# Designing a minibinder against a Bacteroidota CRISPR-associated protein

A tryptophan next to the C terminus marks the binding site on this CRISPR-associated protein from Bacteroidota. Around it lie a hydrophobic patch, polar strand residues and charged side chains of both signs. All structures and outcomes here come from a prediction model, with no experiment behind them.

Target sequence, possibly a single domain: MLLNLSNHPSSSWPAKQVSLANELYGEIQDMPFPQIDPMMDEAGIQALASDYLQKILAINPKAVHLMGELTFSFELVQMLKNHGITVISSTTHRTTQEHPDGTKISKFEFVRFRHYWP

Starting binder, 84 residues: SNEEEDEEAVEDLFDVLEEINAGDEYAVNEFMDRAEGMTERQIEIYIRRLRDRVENDPEYDYPPAIVRFVLEFLQYLLDKLRNQ

The binder meets the target mainly through helices 2 and 4. Each design is made from, and compared with, the parent sequence, meaning the best one so far.

Design 1. Glutamate 25 goes to leucine, methionine 32 to tyrosine, arginine 68 to asparagine and tyrosine 76 to tryptophan. The binder is predicted to hold the target far more loosely. In the parent, loop residue Glu25 hydrogen-bonds to the target's Gly68 backbone, and Arg68 on helix 4 pairs with target Glu42 and Glu75. Met32 and Tyr76 both lie against target Trp117, where larger rings may not fit. The model cannot place the variant reliably, so the cause stays open.

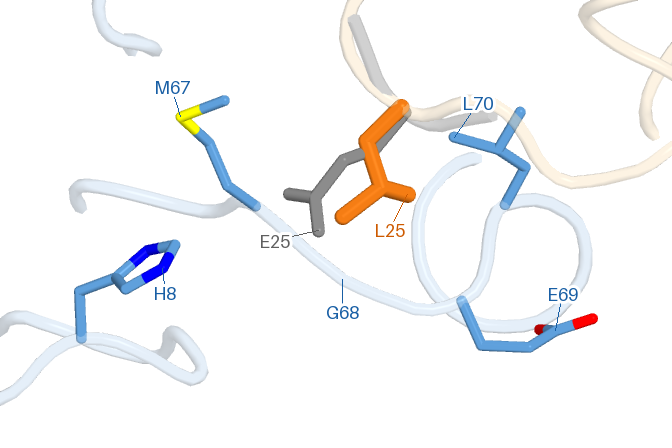
Glutamate 25 to leucine near target His8, Met67 and Gly68, with the old side chain gray, the new one orange and target residues blue. Dashes in these pictures mark polar contacts in a single prediction; a bond that most other predictions lack is treated as absent in the text.

Design 2. Tyrosine 26 goes to lysine and tyrosine 76 to asparagine. By the model's reckoning, this is a much weaker binder, with no dependable pose. Tyr26 on helix 2 normally rests on target Phe108, and Tyr76 on helix 4 covers target Trp117 and Pro118. Losing both rings plausibly removes useful packing.

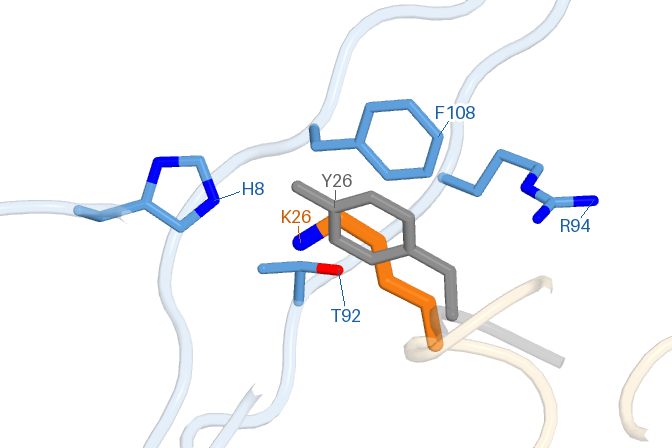
Tyrosine 26 to lysine near target Thr92, Arg94 and Phe108.

Design 3. Arginine 68 goes to asparagine and glutamate 72 to aspartate. The variant is predicted to associate more readily and becomes the parent sequence. On helix 4, Asn68 gives up the salt bridges to target Glu42 and Glu75, while the shorter Asp72 keeps the hydrogen bond to target Gln78. Binder Glu25 now touches target Gly68 without the hydrogen bond. These contacts do not explain the gain.

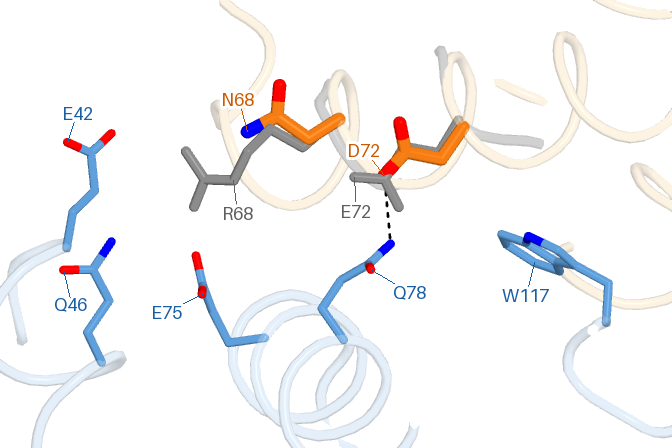
Arginine 68 to asparagine and glutamate 72 to aspartate near target Glu42, Glu75 and Gln78.

Design 4. Asparagine 29 goes to methionine, leucine 50 to phenylalanine, asparagine 68 to arginine and aspartate 72 to glutamate. Predicted affinity drops sharply, and no clear binding mode emerges. The last two mutations restore starting residues, which points to the first two. Asn29 on helix 2 touches target Thr91 and hydrogen-bonds to target Arg114, a bond methionine is poorly suited to make. Leu50 on helix 3 lies off the interface, but a bulkier residue there could disturb the fold.

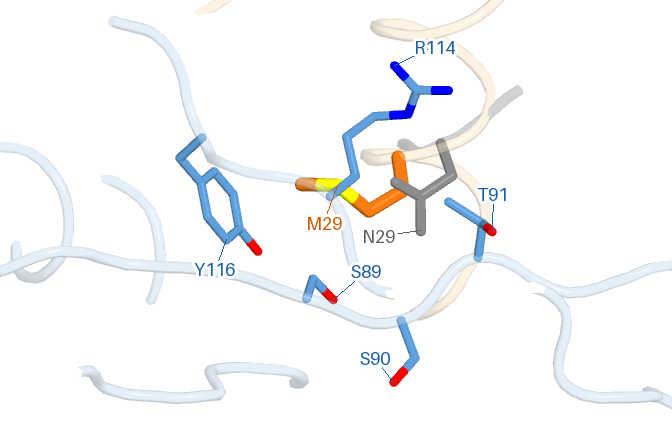
Asparagine 29 to methionine near target Thr91 and Arg114.

Design 5. Glutamate 5 goes to arginine, tyrosine 26 to histidine, asparagine 29 to alanine and proline 64 to lysine. The model expects binding to fall steeply. His26 still meets target Phe108, Lys64 on helix 4 still meets target Glu42, and position 5 stays clear of the target. Ala29 reaches target Thr91 but loses the hydrogen bond to Arg114, a possible cause among four mutations.

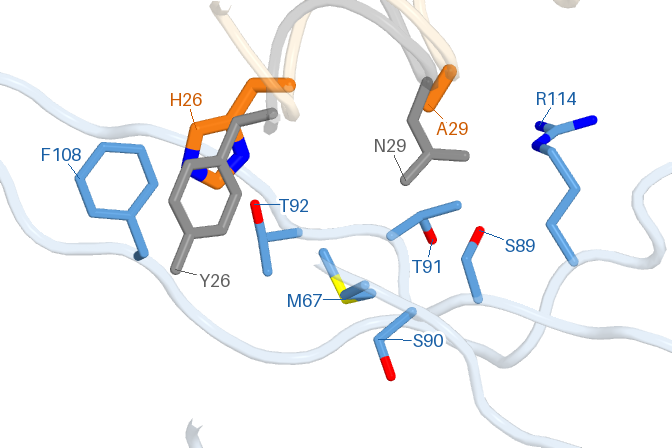
Asparagine 29 to alanine and tyrosine 26 to histidine near target Thr91, Phe108 and Arg114.

Design 6. Tyrosine 26 goes to histidine and valine 28 to proline. With these mutations the binder is predicted to grip more tightly, and both carry forward. His26 keeps a ring against target Phe108 and adds a hydrogen bond to target Thr92. Pro28 takes over valine's packing on target Leu70 and Phe74, and proline is often tolerated this early in a helix. Binder Glu25 moves from target Gly68 to His8 and Met67, hydrogen-bonding to the histidine. The new polar contacts may explain the gain, though neither mutation is tested alone.

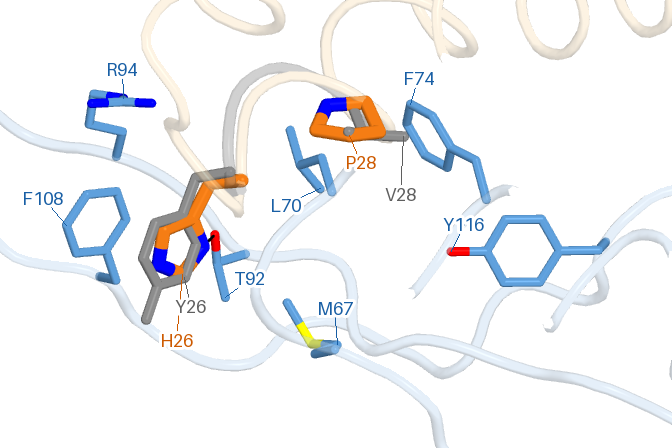
Tyrosine 26 to histidine and valine 28 to proline near target Leu70, Phe74, Thr92 and Phe108.

Design 7. Asparagine 2 goes to glutamine and arginine 48 to alanine. The model rates this about as good a binder as the parent sequence, which is kept. These positions, on helices 1 and 3, make no lasting contact with the target before or after.

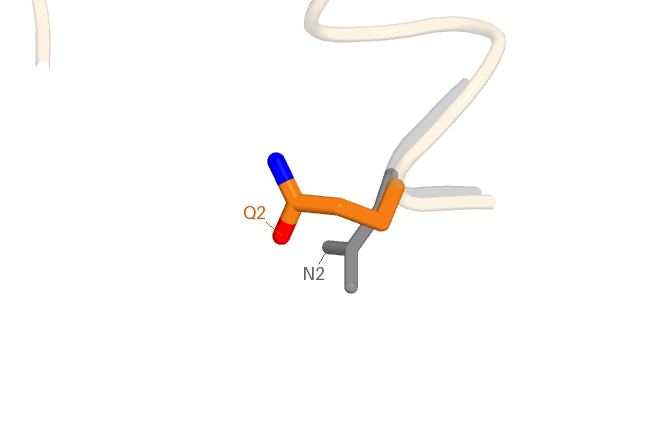
Asparagine 2 to glutamine, with no target residue close enough to draw.

Design 8. Phenylalanine 14 goes to leucine, tyrosine 46 to phenylalanine, asparagine 68 to arginine and valine 70 to isoleucine. The variant is expected to associate more readily and becomes the parent sequence. Arg68 regains a salt bridge to target Glu75, now with Asp72 nearby on the binder. The other mutations, on helices 1, 3 and 4, do not engage the target and may adjust the binder's own packing. The salt bridge is an appealing explanation, but design 3 improves while losing it, so its worth is uncertain.

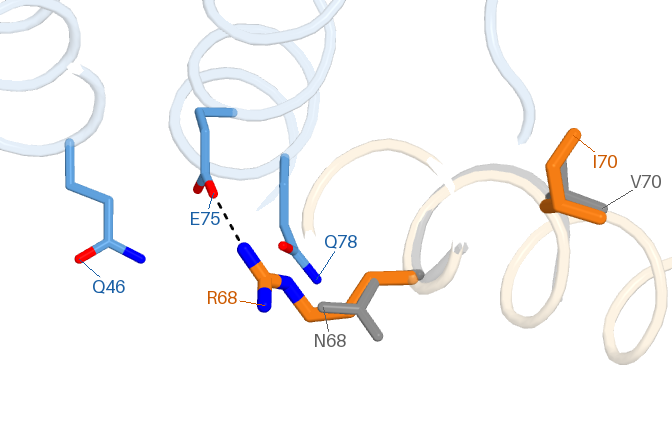
Asparagine 68 to arginine and valine 70 to isoleucine near target Gln46, Glu75 and Gln78.

Design 9. Asparagine 29 goes to alanine and phenylalanine 31 to leucine. Computed affinity is far lower. In this parent, Asn29 hydrogen-bonds to target Ser89, Arg114 and the Ser90 backbone, and lies against Thr91. An amide can both donate and accept such bonds, whereas alanine's methyl group only grazes these residues. Binder Met32 gains contact with target Tyr116. Position 31 on helix 2 has no stable target contact, though shrinking it could loosen the fold.

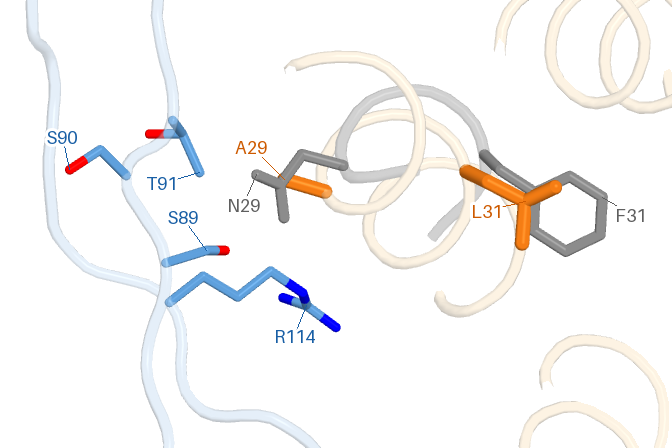
Asparagine 29 to alanine and phenylalanine 31 to leucine near target Ser89, Ser90, Thr91 and Arg114.

Design 10. Glutamate 11 goes to serine, histidine 26 to tyrosine, asparagine 29 to methionine and aspartate 72 to glutamate. The model expects binding to fall. Met29 lies along target Ser89, Thr91, Arg114 and Tyr116, and Tyr26 along Met67, Thr92 and Phe108, but both positions lose their hydrogen bonds. Glu72 bonds to target Gln78, which Asp72 by now scarcely reaches, and position 11 is off the interface. Extra packing seems a poor trade for polar bonds to the target's strands.

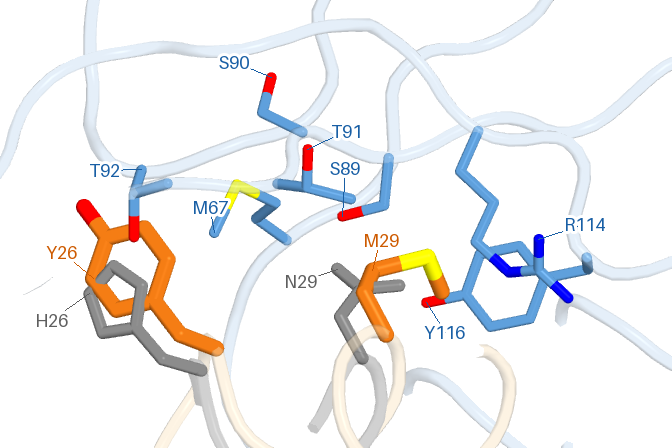
Asparagine 29 to methionine and histidine 26 to tyrosine near target Ser89, Thr92 and Arg114.

Design 11. Glutamate 25 goes to lysine, glutamate 30 to aspartate, proline 63 to valine and phenylalanine 73 to isoleucine. The binder is predicted to hold far more loosely, and its placement is uncertain. The mutations reverse the charge beside target His8, replace the loop proline on target Thr71 and remove a ring from target Trp117. Any of these could matter, while binder Glu30 only brushes target Arg94 to begin with.

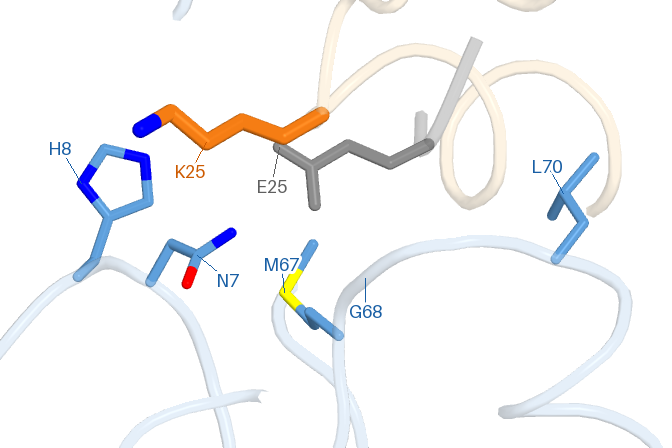
Glutamate 25 to lysine near target His8, Met67 and Gly68.

Design 12. Asparagine 2 goes to glutamine, glutamate 8 to arginine, asparagine 29 to alanine and aspartate 72 to glutamate. In the model, this is a weaker binder. Positions 2 and 8 on helix 1 stay away from the target. Glu72 bonds to target Gln78 and His26 picks up target Met67, but these gains apparently do not offset the hydrogen bonds lost with Asn29.

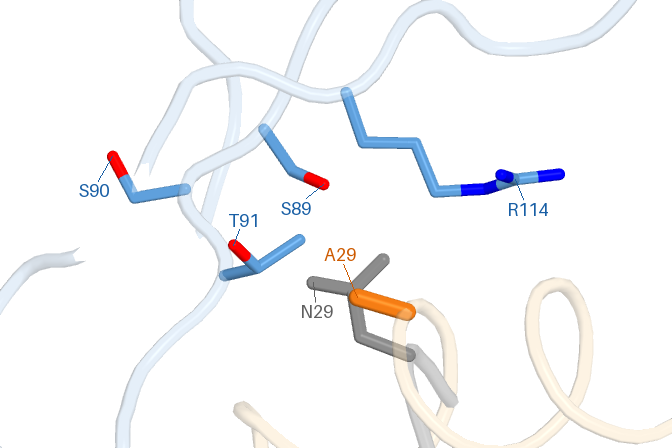
Asparagine 29 to alanine beside target Ser89, Ser90, Thr91 and Arg114.

Design 13. Asparagine 29 goes to alanine and aspartate 57 to glutamine. The variant is predicted to associate less readily. Ala29 again makes only glancing contact with the target's strands. Position 57 sits in a loop outside the interface, so this is perhaps the clearest sign that the amide at 29 matters.

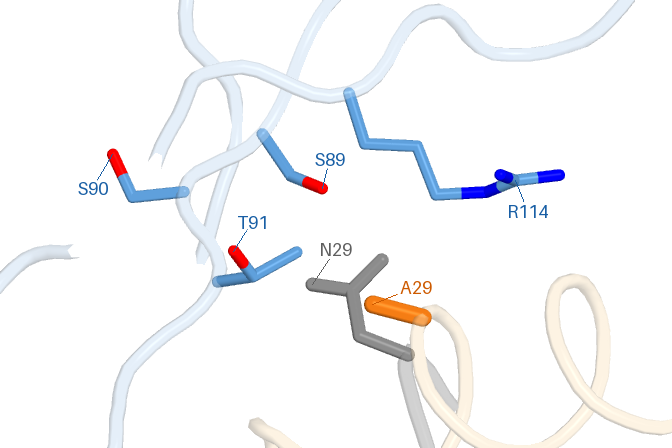
Asparagine 29 to alanine, facing target Ser89, Thr91 and Arg114.

Design 14. Proline 63 goes to methionine and aspartate 72 to tyrosine. Predicted affinity plunges, and the model finds no trustworthy pose. Pro63 rests on target Thr71 just before helix 4, and methionine may leave that loop too flexible. Asp72 sits at the fringe of target Gln78 and Trp117, where a large ring might crowd the site.

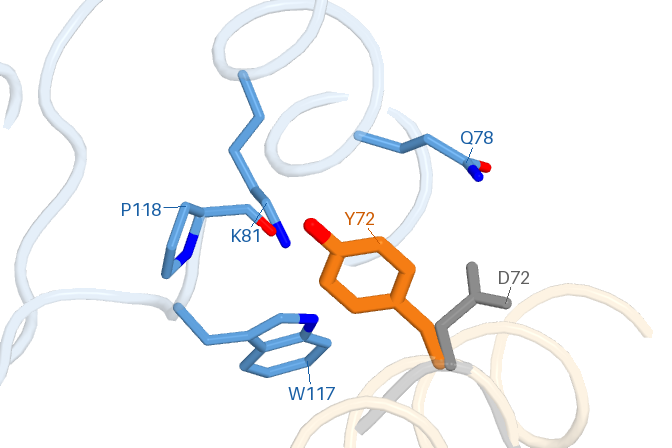
Aspartate 72 to tyrosine, laid onto the parent's pose near target Gln78, Lys81 and Trp117.

Design 15. Glutamate 11 goes to serine, isoleucine 20 to leucine, alanine 22 to glycine and asparagine 29 to alanine. The model expects binding to fall a long way. Leu20 keeps the packing on target Leu70 and Phe74, while Ala29 again loses its hydrogen bonds. Positions 11 and 22 do not engage the target, but serine and glycine could destabilize helix 1 and deepen the loss.

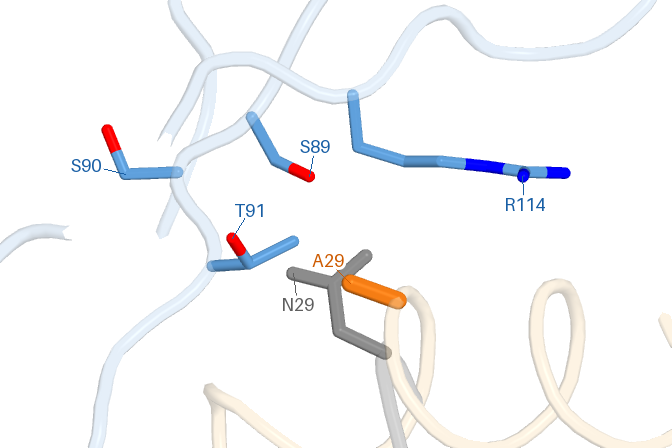
Asparagine 29 to alanine next to target Ser89, Ser90 and Arg114.

Design 16. Asparagine 29 goes to tryptophan and arginine 68 to asparagine. The binder is predicted to hold the target much more loosely. Trp29 lies against target Ser89, Arg114 and Tyr116 without hydrogen-bonding, and Asn68 loses the salt bridge to target Glu75. Binder Ile20 also leaves target Leu70, Asp24 loses its salt bridge to target Arg94, and Glu25 its bond to target His8. The bulky indole may be pushing this part of the binder out of position.

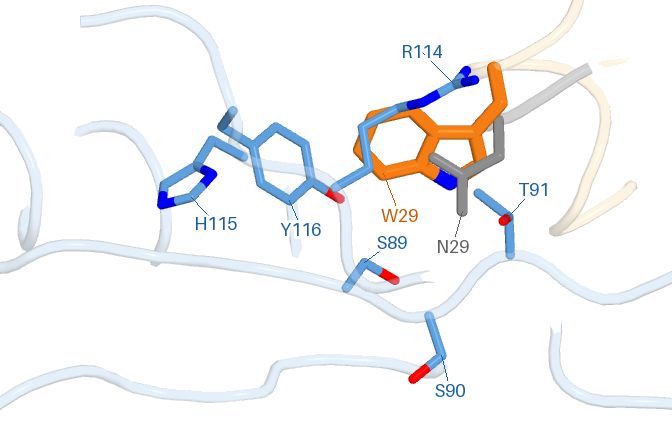
Asparagine 29 to tryptophan near target Ser89, Arg114 and Tyr116.

Design 8 is the best overall, with a confidently modelled interface and far stronger predicted binding than the start. It differs from the start by Leu14, His26, Pro28, Phe46, Ile70 and Asp72.

Final sequence: SNEEEDEEAVEDLLDVLEEINAGDEHAPNEFMDRAEGMTERQIEIFIRRLRDRVENDPEYDYPPAIVRFILDFLQYLLDKLRNQ

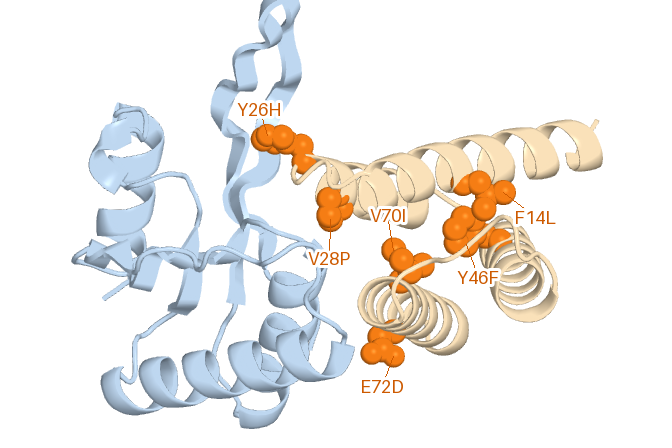
The final complex, with the target pale blue, the binder pale orange and side chains that differ from the start as orange spheres.

The predictions favor a binder that is polar against the target's strands and hydrophobic beside them. The best-supported preference is asparagine at 29, bonded to target Ser89, Ser90 and Arg114. Every design with alanine, methionine or tryptophan there fares worse, though each carries other mutations too. Nearby, the favored binder sets His26 against target Thr92 and Phe108, Glu25 against His8, Asp24 against Arg94, and Asp33 and Glu36 against Arg114.

On the hydrophobic side, binder Ile20, Pro28, Ile66 and Phe69 cover the target's Leu70 and Phe74 patch, while Met32, Phe69, Phe73 and Tyr76 surround target Trp117. Pro63 on target Thr71 and a small acid at 72 are also favored, and Arg68 suits target Glu75 without appearing essential. On the weaker evidence of combined mutations, the predictions advise against removing the rings at 26, 73 and 76, replacing Glu25 or Pro63, or adding bulky rings at 32, 72 and 76.